# Fitting a minibinder to an SRPBCC family protein

How do you cover a greasy patch that has negative charges around its edge? That is the problem posed by this site on an SRPBCC family protein, where loops carrying proline, valine, methionine and acidic residues lie beside a helix.

The target sequence: MKNHDVQSVNIAASPEKVFDYIAKPENLPNWTRAFKKADQKSALLITPEGELQIDLETRVDANSGTIDWYMTMPDGTVGTAFSRVTEDGDGQAIYSFVLMAPPVPLEMVEGALSAQIGQLADELKKLQQILN

The starting binder, 83 residues long: MSTEEKLRELDELIERFIGRSIPELAALSQPAYNGAAESLIKYMARRFGAEIVNRVLERYPTTYSIKRLREIMEDLREAIAAQ

Structure prediction before any mutation:
């Protein structure tokens, strides 16, 4: 089973506009399902057991167009996601996202990742709608 | 697999997934948690029998939590023991 998934969307906006929007953690709740709030240091996740405070590090490089997230859970476990804004050849953007499988037990990981793949598709469509 | 072997395996699963904290599960969104729970349920159906697992599941909605998964697994244990 793959431990990751890669998706992309075309966005009818300049790469700079797309990058600036996504790089600001306070915008995460507008397009993602899991984030209730986020800032430069932390985030509040929506979970079945309630809201969960985590540490959030957003690593950005405007020259390469990369936006990567490091999410530290209360137990010290670190989740990651990686993304990039690329110019599409016509002055608009391609946004690509690498979704990493959650670090859950083997018996659960396939269903968790499968659901997250569907969530990501919806989230990227929402992001496209916001920025088009 | 014998009833005794099924109960032993199920007790190990209950201990691992319910009795011990699994912090990684606590961070999943509701859809991701549902997917995770569904995968575990499929695993249990392969190990313990689809009919008995499905019979237990008939009593539950398909939105999962740690509490609900515990209840399902404990009900499954009781059902297997009654075979």
């Amino acid at each position: 089973m793959k431990n990751h998934d890669v998706q992309s969307v075309n966005i009818a906006a300049s790469p700079e506009k797309v990058f600036d929007y996504i790089a600001k953690p306070e915008n995460l709740p507008n397009w993602t399902r899991a984030f209730k709030k986020a800032d430069q240091k932390s985030a509040l996740l929506i979970t079945p057991e309630g809201e969960l405070q985590i540490d959030l590090e957003t690593r950005v490089d405007a020259n390469s167009g990369t936006i990567d997230w490091y999410m530290t859970m209360p137990d010290g476990t670190v989740g990651t996601a990686f993304s990039r804004v690329t110019e599409d050849g016509d002055g608009q953007a391609i946004y690509s996202f690498v979704l990493m499988a959650p670090p859950v037990p083997l018996e659960m990981v396939e269903g968790a990742l499968s659901a997250q793949i569907g969530q990501l598709a919806d989230e990227l469509k929402k992001l496209q709608q916001i920025l088009n | 697999m014998s009833t005794e072997e099924k109960l032993r395996e199920l007790d190990e699963l209950i201990e691992r997934f319910i009795g011990r904290s699994i912090p990684e599960l606590a961070a999943l969104s509701q859809p991701a948690y549902n997917g995770a729970a569904e995968s575990l349920i499929k695993y249990m159906a392969r190990r313990f029998g689809a009919e008995i697992v499905n019979r237990v599941l008939e009593r539950y909605p398909t939105t999962y939590s740690i509490k609900r998964l515990r209840e399902i697994m404990e009900d499954l244990r009781e059902a297997i023991a009654a075979q």

Every structure and binding outcome here is a computer prediction, with nothing measured at the bench. Each candidate makes one mutation in the template, meaning the best binder so far, and is compared with it.

## The binder's central loop and its flanks

Binder Leu28, in the loop between helices 1 and 2, rests against target Pro102 and Val104. Where does the Leu28 to Phe candidate land relative to the template?

Result: Far below it, by prediction.

The binder can no longer be placed on the target with confidence. Both side chains are hydrophobic, so the likely trouble is shape: a broad, rigid ring may not fit where leucine does.

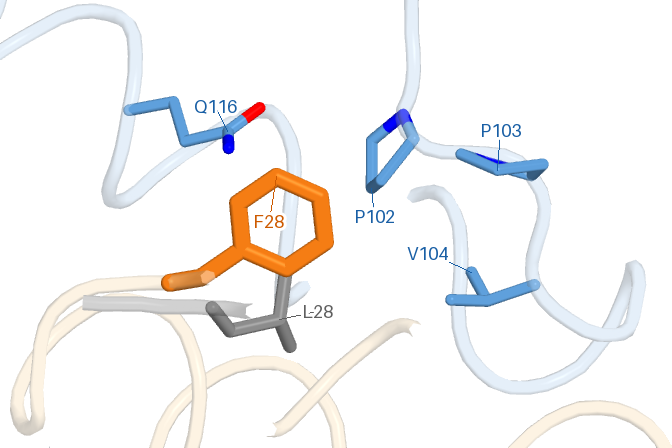
Binder Leu28 to Phe near target Pro102, Pro103, Val104 and Gln116, with the old side chain gray, the new one orange and target residues blue. The close-ups each come from a single predicted structure, whose polar contacts are dashed; the discussion ignores those that don't recur across predictions.

Binder Ala26, in helix 1, only grazes target Thr47 and Leu52. Does Ala26 to Asn weaken the interaction?

Result: No, the predicted interaction is essentially unaffected, and the template stays.

Asn26 has a backbone hydrogen bond with target Thr47, but the added amide seems to offer no net advantage over a methyl group.

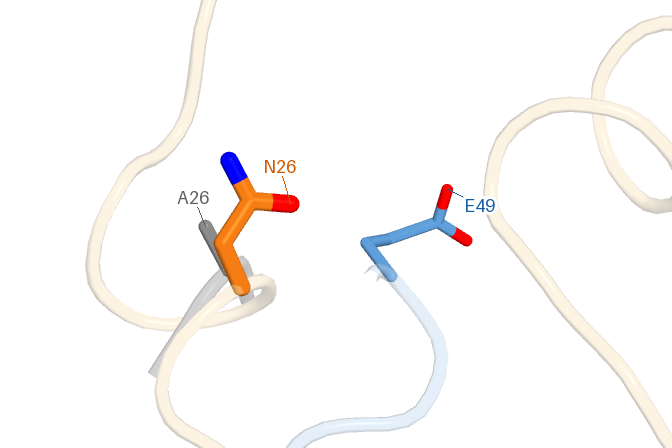
Binder Ala26 to Asn, shown with target Glu49.

Binder Tyr33, in helix 2, leans on target Pro48. Does Tyr33 to Leu tend to improve or spoil binding?

Result: It is predicted to improve it, and this candidate becomes the template.

Leu33 meets the same proline, so the contacts alone do not explain the gain. Leucine may fit the ring more neatly, or its strong preference for helices may steady this segment.

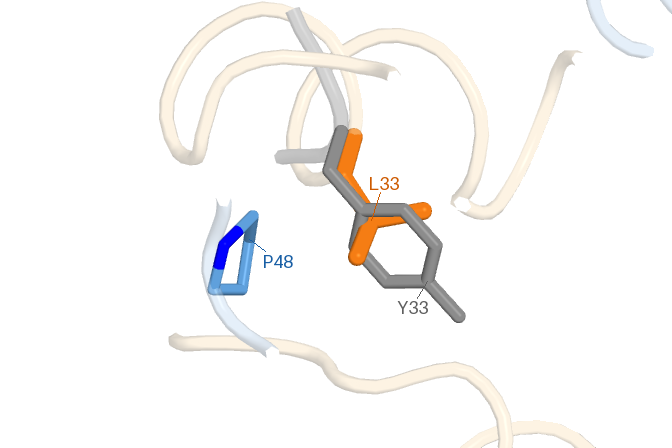
Binder Tyr33 to Leu beside target Pro48.

One turn earlier, binder Gln30 also touches target Pro48. How does Gln30 to Ile alter the way the binder recognises the target?

Result: Predicted recognition worsens.

Ile30 still reaches Pro48, but elsewhere binder Phe17 loses touch with target Pro105 and Glu107. Isoleucine branches right next to the backbone, which may disturb the start of helix 2 and shift how the binder sits.

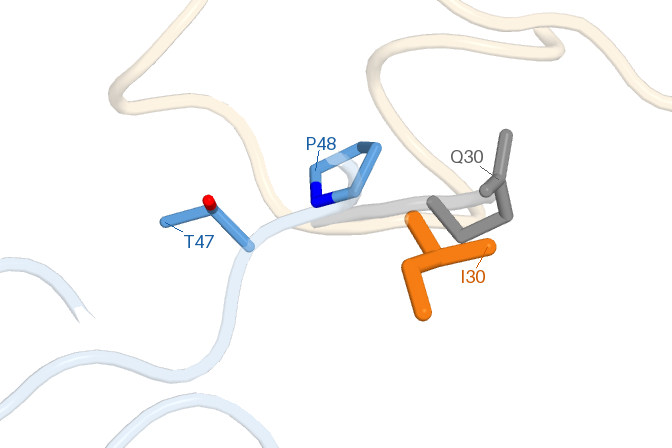
Binder Gln30 to Ile with target Thr47 and Pro48.

## Along the face of helix 2

Binder Ala36 lies against target Met108. Would Ala36 to Leu make the binder better?

Result: Probably not; its predicted binding looks far worse.

No reliable bound arrangement emerges. Alanine probably lets the helix approach the target closely, leaving no room for leucine's extra carbons.

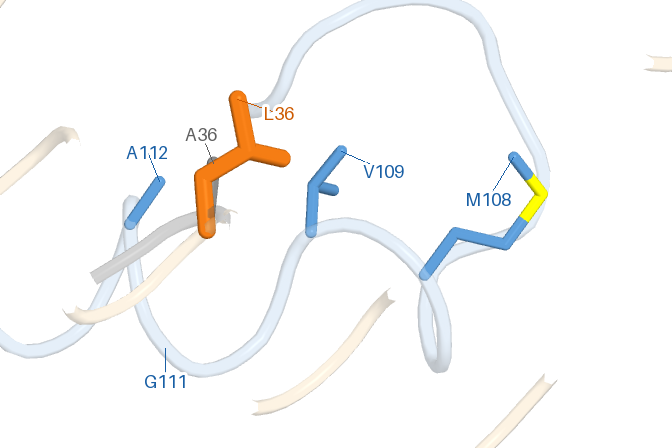
Binder Ala36 to Leu among target Met108, Val109, Gly111 and Ala112.

Farther along, binder Tyr43 contacts target Glu107. Suppose we introduce Tyr43 to His: what happens to binding?

Result: Little change is expected, and the template keeps tyrosine.

His43 also rests on Glu107. A smaller ring apparently serves as well, suggesting that the tyrosine hydroxyl is dispensable.

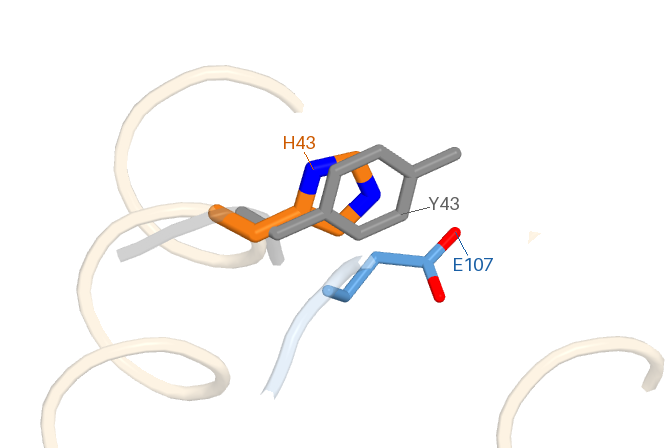
Binder Tyr43 to His next to target Glu107.

Binder Ala32 sits against Gln116 on the target's helix. Where does the Ala32 to Leu candidate rank against the template?

Result: Below it in predicted binding.

Leu32 touches target Ala115 as well as Gln116, and binder Leu13 reaches target Glu107. However, binder Phe17 leaves target Pro105 and Glu107, and binder Pro31 leaves target Gln119. The extra bulk may lever the binder into a poorer position.

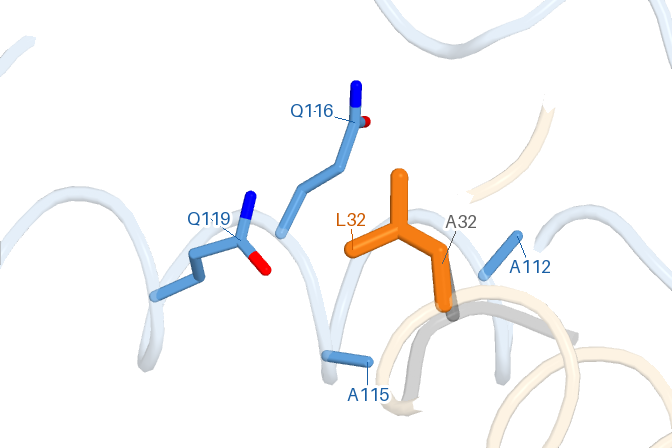
Binder Ala32 to Leu facing target Ala112, Ala115, Gln116 and Gln119.

Binder Gly35, within helix 2, makes only glancing contact with target Gly111 and Ala112. Does Gly35 to Pro weaken the interaction?

Result: Yes, the predicted interaction is much weaker.

The modelled complex is too uncertain to read contacts from. Proline lacks the backbone NH that a helix uses for hydrogen bonding, and its ring adds bulk, so it could kink the helix or crowd the target.

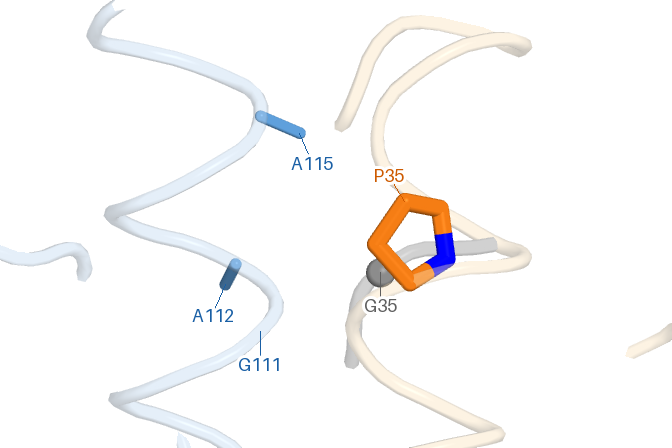
Binder Gly35 to Pro opposite target Gly111, Ala112 and Ala115.

Binder Ser39 touches target Met108 and hydrogen bonds to the backbone of target Gly111. Is Ser39 to Gln likely to help or harm binding?

Result: It seems to do neither in the prediction, so serine stays.

Gln39 hydrogen bonds to the target backbone at Leu106, Glu107, Val109, Glu110 and Gly111, while lying against Glu107, Met108 and Glu110. The cost of stripping water from these groups and immobilising a flexible side chain may cancel the benefit.

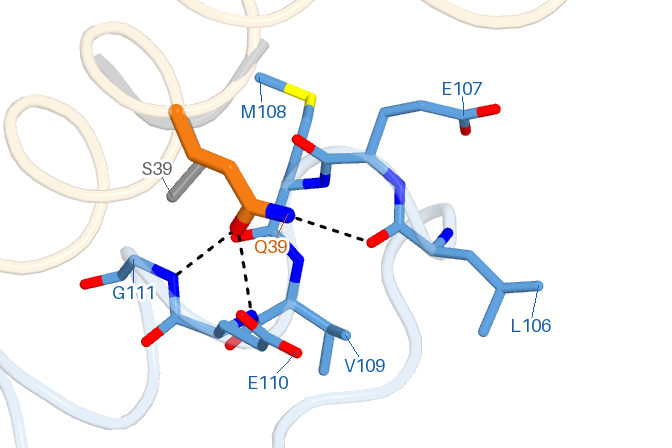
Binder Ser39 to Gln alongside the target stretch from Leu106 to Gly111.

## Where helix 1 meets the central loop

Binder Leu28 still nestles against target Pro102 and Val104. How does Leu28 to Asn affect recognition of the target?

Result: Recognition is predicted to worsen.

Asn28 trades those contacts for a hydrogen bond to target Gln116. Binder Leu13 gains target Glu107, while binder Phe17 loses target Pro105 and Glu107, and binder Pro31 loses target Gln119. Taken with the phenylalanine candidate, this suggests a need for a nonpolar side chain of moderate size.

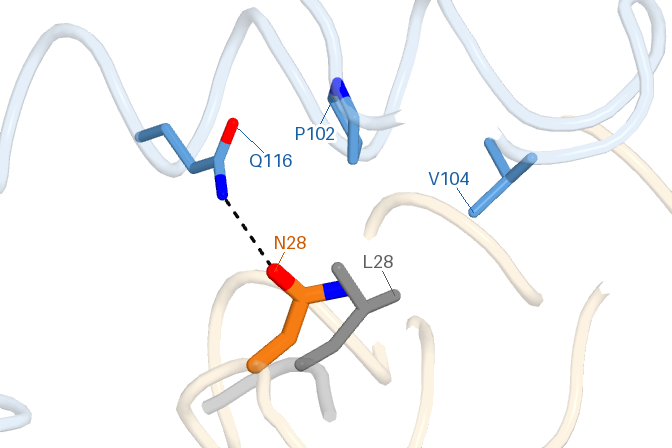
Binder Leu28 to Asn with target Pro102, Val104 and Gln116.

Binder Glu24, in helix 1, touches target Thr77, Pro103 and Val104, hydrogen bonds to that threonine, and lies near target Asp75. Would Glu24 to Gln make a better binder?

Result: Probably, yes. Predicted binding improves, and Gln24 joins Leu33 in the template.

Gln24 hydrogen bonds to Asp75 and stays against Pro103, although binder Pro31 parts from target Arg33. The likely reason for the gain is charge: glutamate and aspartate repel each other, whereas a neutral amide of similar size can donate a hydrogen bond to the acid.

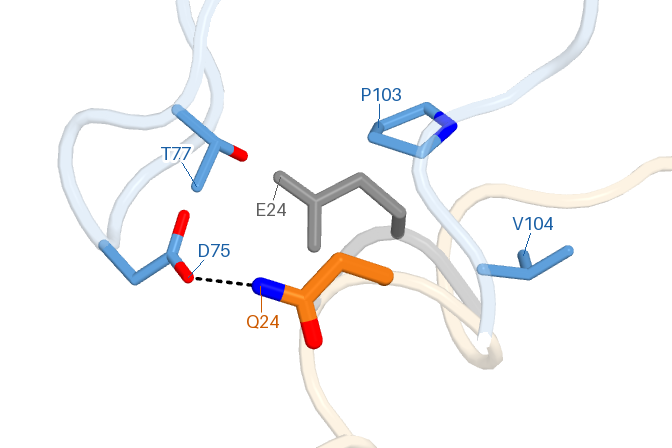
Binder Glu24 to Gln among target Asp75, Thr77, Pro103 and Val104.

In the loop, binder Ser29 hydrogen bonds to target Gln119. Suppose we make the Ser29 to Thr mutation: how does binding respond?

Result: Hardly any change is predicted, and the template stands.

Thr29 keeps the bond and also touches target Ala34. Binder Gln24 gains a hydrogen bond to target Thr77 and binder Pro31 regains target Arg33, while binder Ile66 loses target Glu49. The hydroxyl shared by serine and threonine may be what matters.

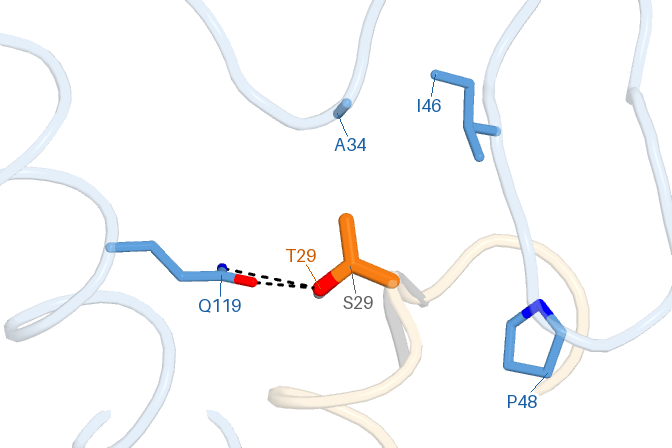
Binder Ser29 to Thr with target Ala34, Ile46, Pro48 and Gln119.

Binder Gln24 now hydrogen bonds to target Asp75 and touches target Pro103. Where does Gln24 to Phe land relative to the template?

Result: It is predicted to fall below it.

The ring contacts target Met73, Thr77, Pro102 and Pro103, but the bond to Asp75 is gone and binder Leu28 slips off target Val104. Broader contact apparently cannot repay those losses.

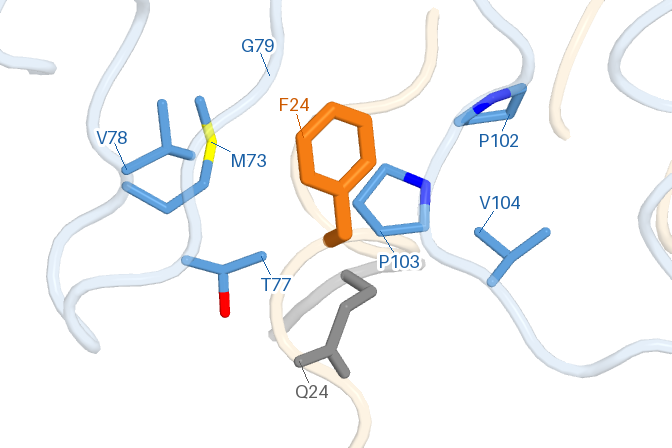
Binder Gln24 to Phe near target Met73, Thr77, Pro102, Pro103 and Val104.

## Facing the target's Pro48 and Pro105 loops

Binder Gln30 opens helix 2, against target Pro48. Does Gln30 to Val weaken the interaction?

Result: Yes, it greatly weakens the computed interaction.

Val30 still touches Pro48, so the contacts do not account for the drop. Valine and isoleucine both branch at the beta carbon and both fare poorly here, hinting that this shape suits the position badly.

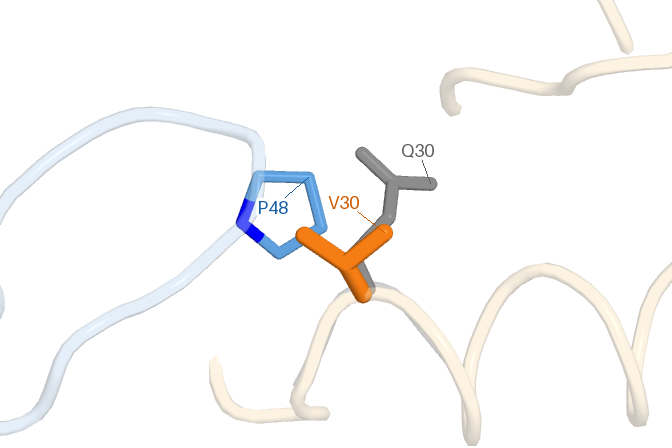
Binder Gln30 to Val beside target Pro48.

Binder Ser65, in the loop before helix 4, just brushes target Glu49. Does Ser65 to His tend to improve binding or spoil it?

Result: It tends to spoil the modelled binding.

His65 hydrogen bonds to Glu49, and binder Gln24 to target Thr77. Meanwhile, binder Ile66 loses Glu49, binder Ser21 loses target Pro105, and binder Ala26 loses its backbone hydrogen bond with target Thr47. Making room for histidine may unseat these other parts of the interface.

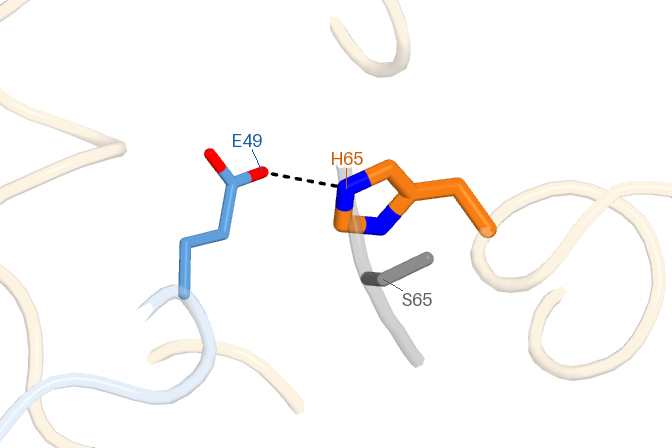
Binder Ser65 to His next to target Glu49.

In the current template, binder Phe17 on helix 1 rests only on target Met108. How does Phe17 to Val change recognition of the target?

Result: Predicted recognition improves, and this candidate becomes the template.

Val17 touches target Pro105 as well as Met108. The compact side chain may let helix 1 settle more comfortably against this loop while keeping the contact hydrophobic.

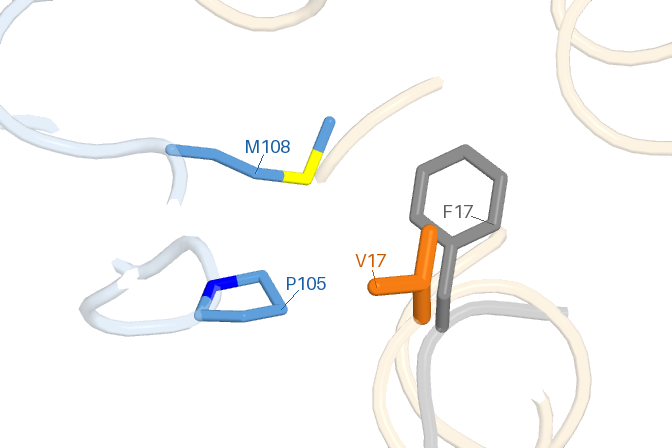
Binder Phe17 to Val with target Pro105 and Met108.

## The interface as a whole

The best design of the series combines Tyr33 to Leu, Glu24 to Gln and Phe17 to Val. It ranks far above the start in predicted binding, and its interface is modelled with confidence.

Its sequence: MSTEEKLRELDELIERVIGRSIPQLAALSQPALNGAAESLIKYMARRFGAEIVNRVLERYPTTYSIKRLREIMEDLREAIAAQ

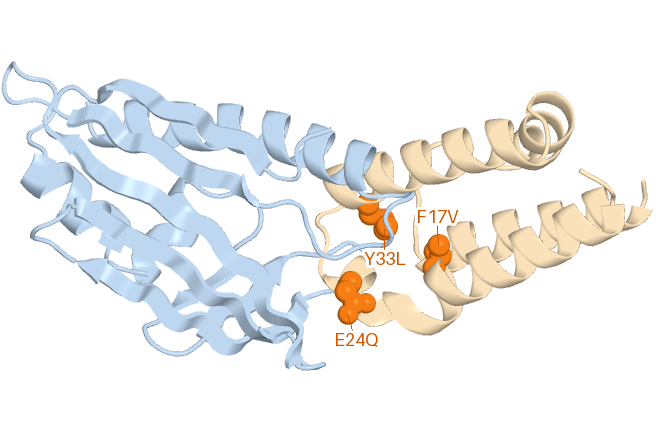
The whole final complex, with the target pale blue, the binder pale orange and the side chains that differ from the start as orange spheres.

The predictions favor modestly sized nonpolar side chains against the target's loops. Binder Val17, Leu25, Ala36 and Leu40 gather around target Met108, binder Leu28 covers target Pro102 and Val104, and binder Leu33 meets target Pro48. Facing the target's helix, they favor keeping binder Ala32, Gly35 and Ala36 small.

Around this core, the favored design matches the target's polar groups. Binder Arg16 forms a salt bridge with target Glu107, neutral binder Gln24 hydrogen bonds to target Asp75 and Thr77, and serine or threonine at binder position 29 serves target Gln119. Binder positions 26, 39 and 43 tolerate the alternatives tried, without gain.

In the binder, the predictions argue against an acid or a phenyl ring at 24, phenylalanine or asparagine at 28, beta branching at 30, leucine's bulk at 32 or 36, proline at 35 and histidine at 65. Overall, they favor side chains whose size and charge suit their surroundings over those that simply touch more of the target.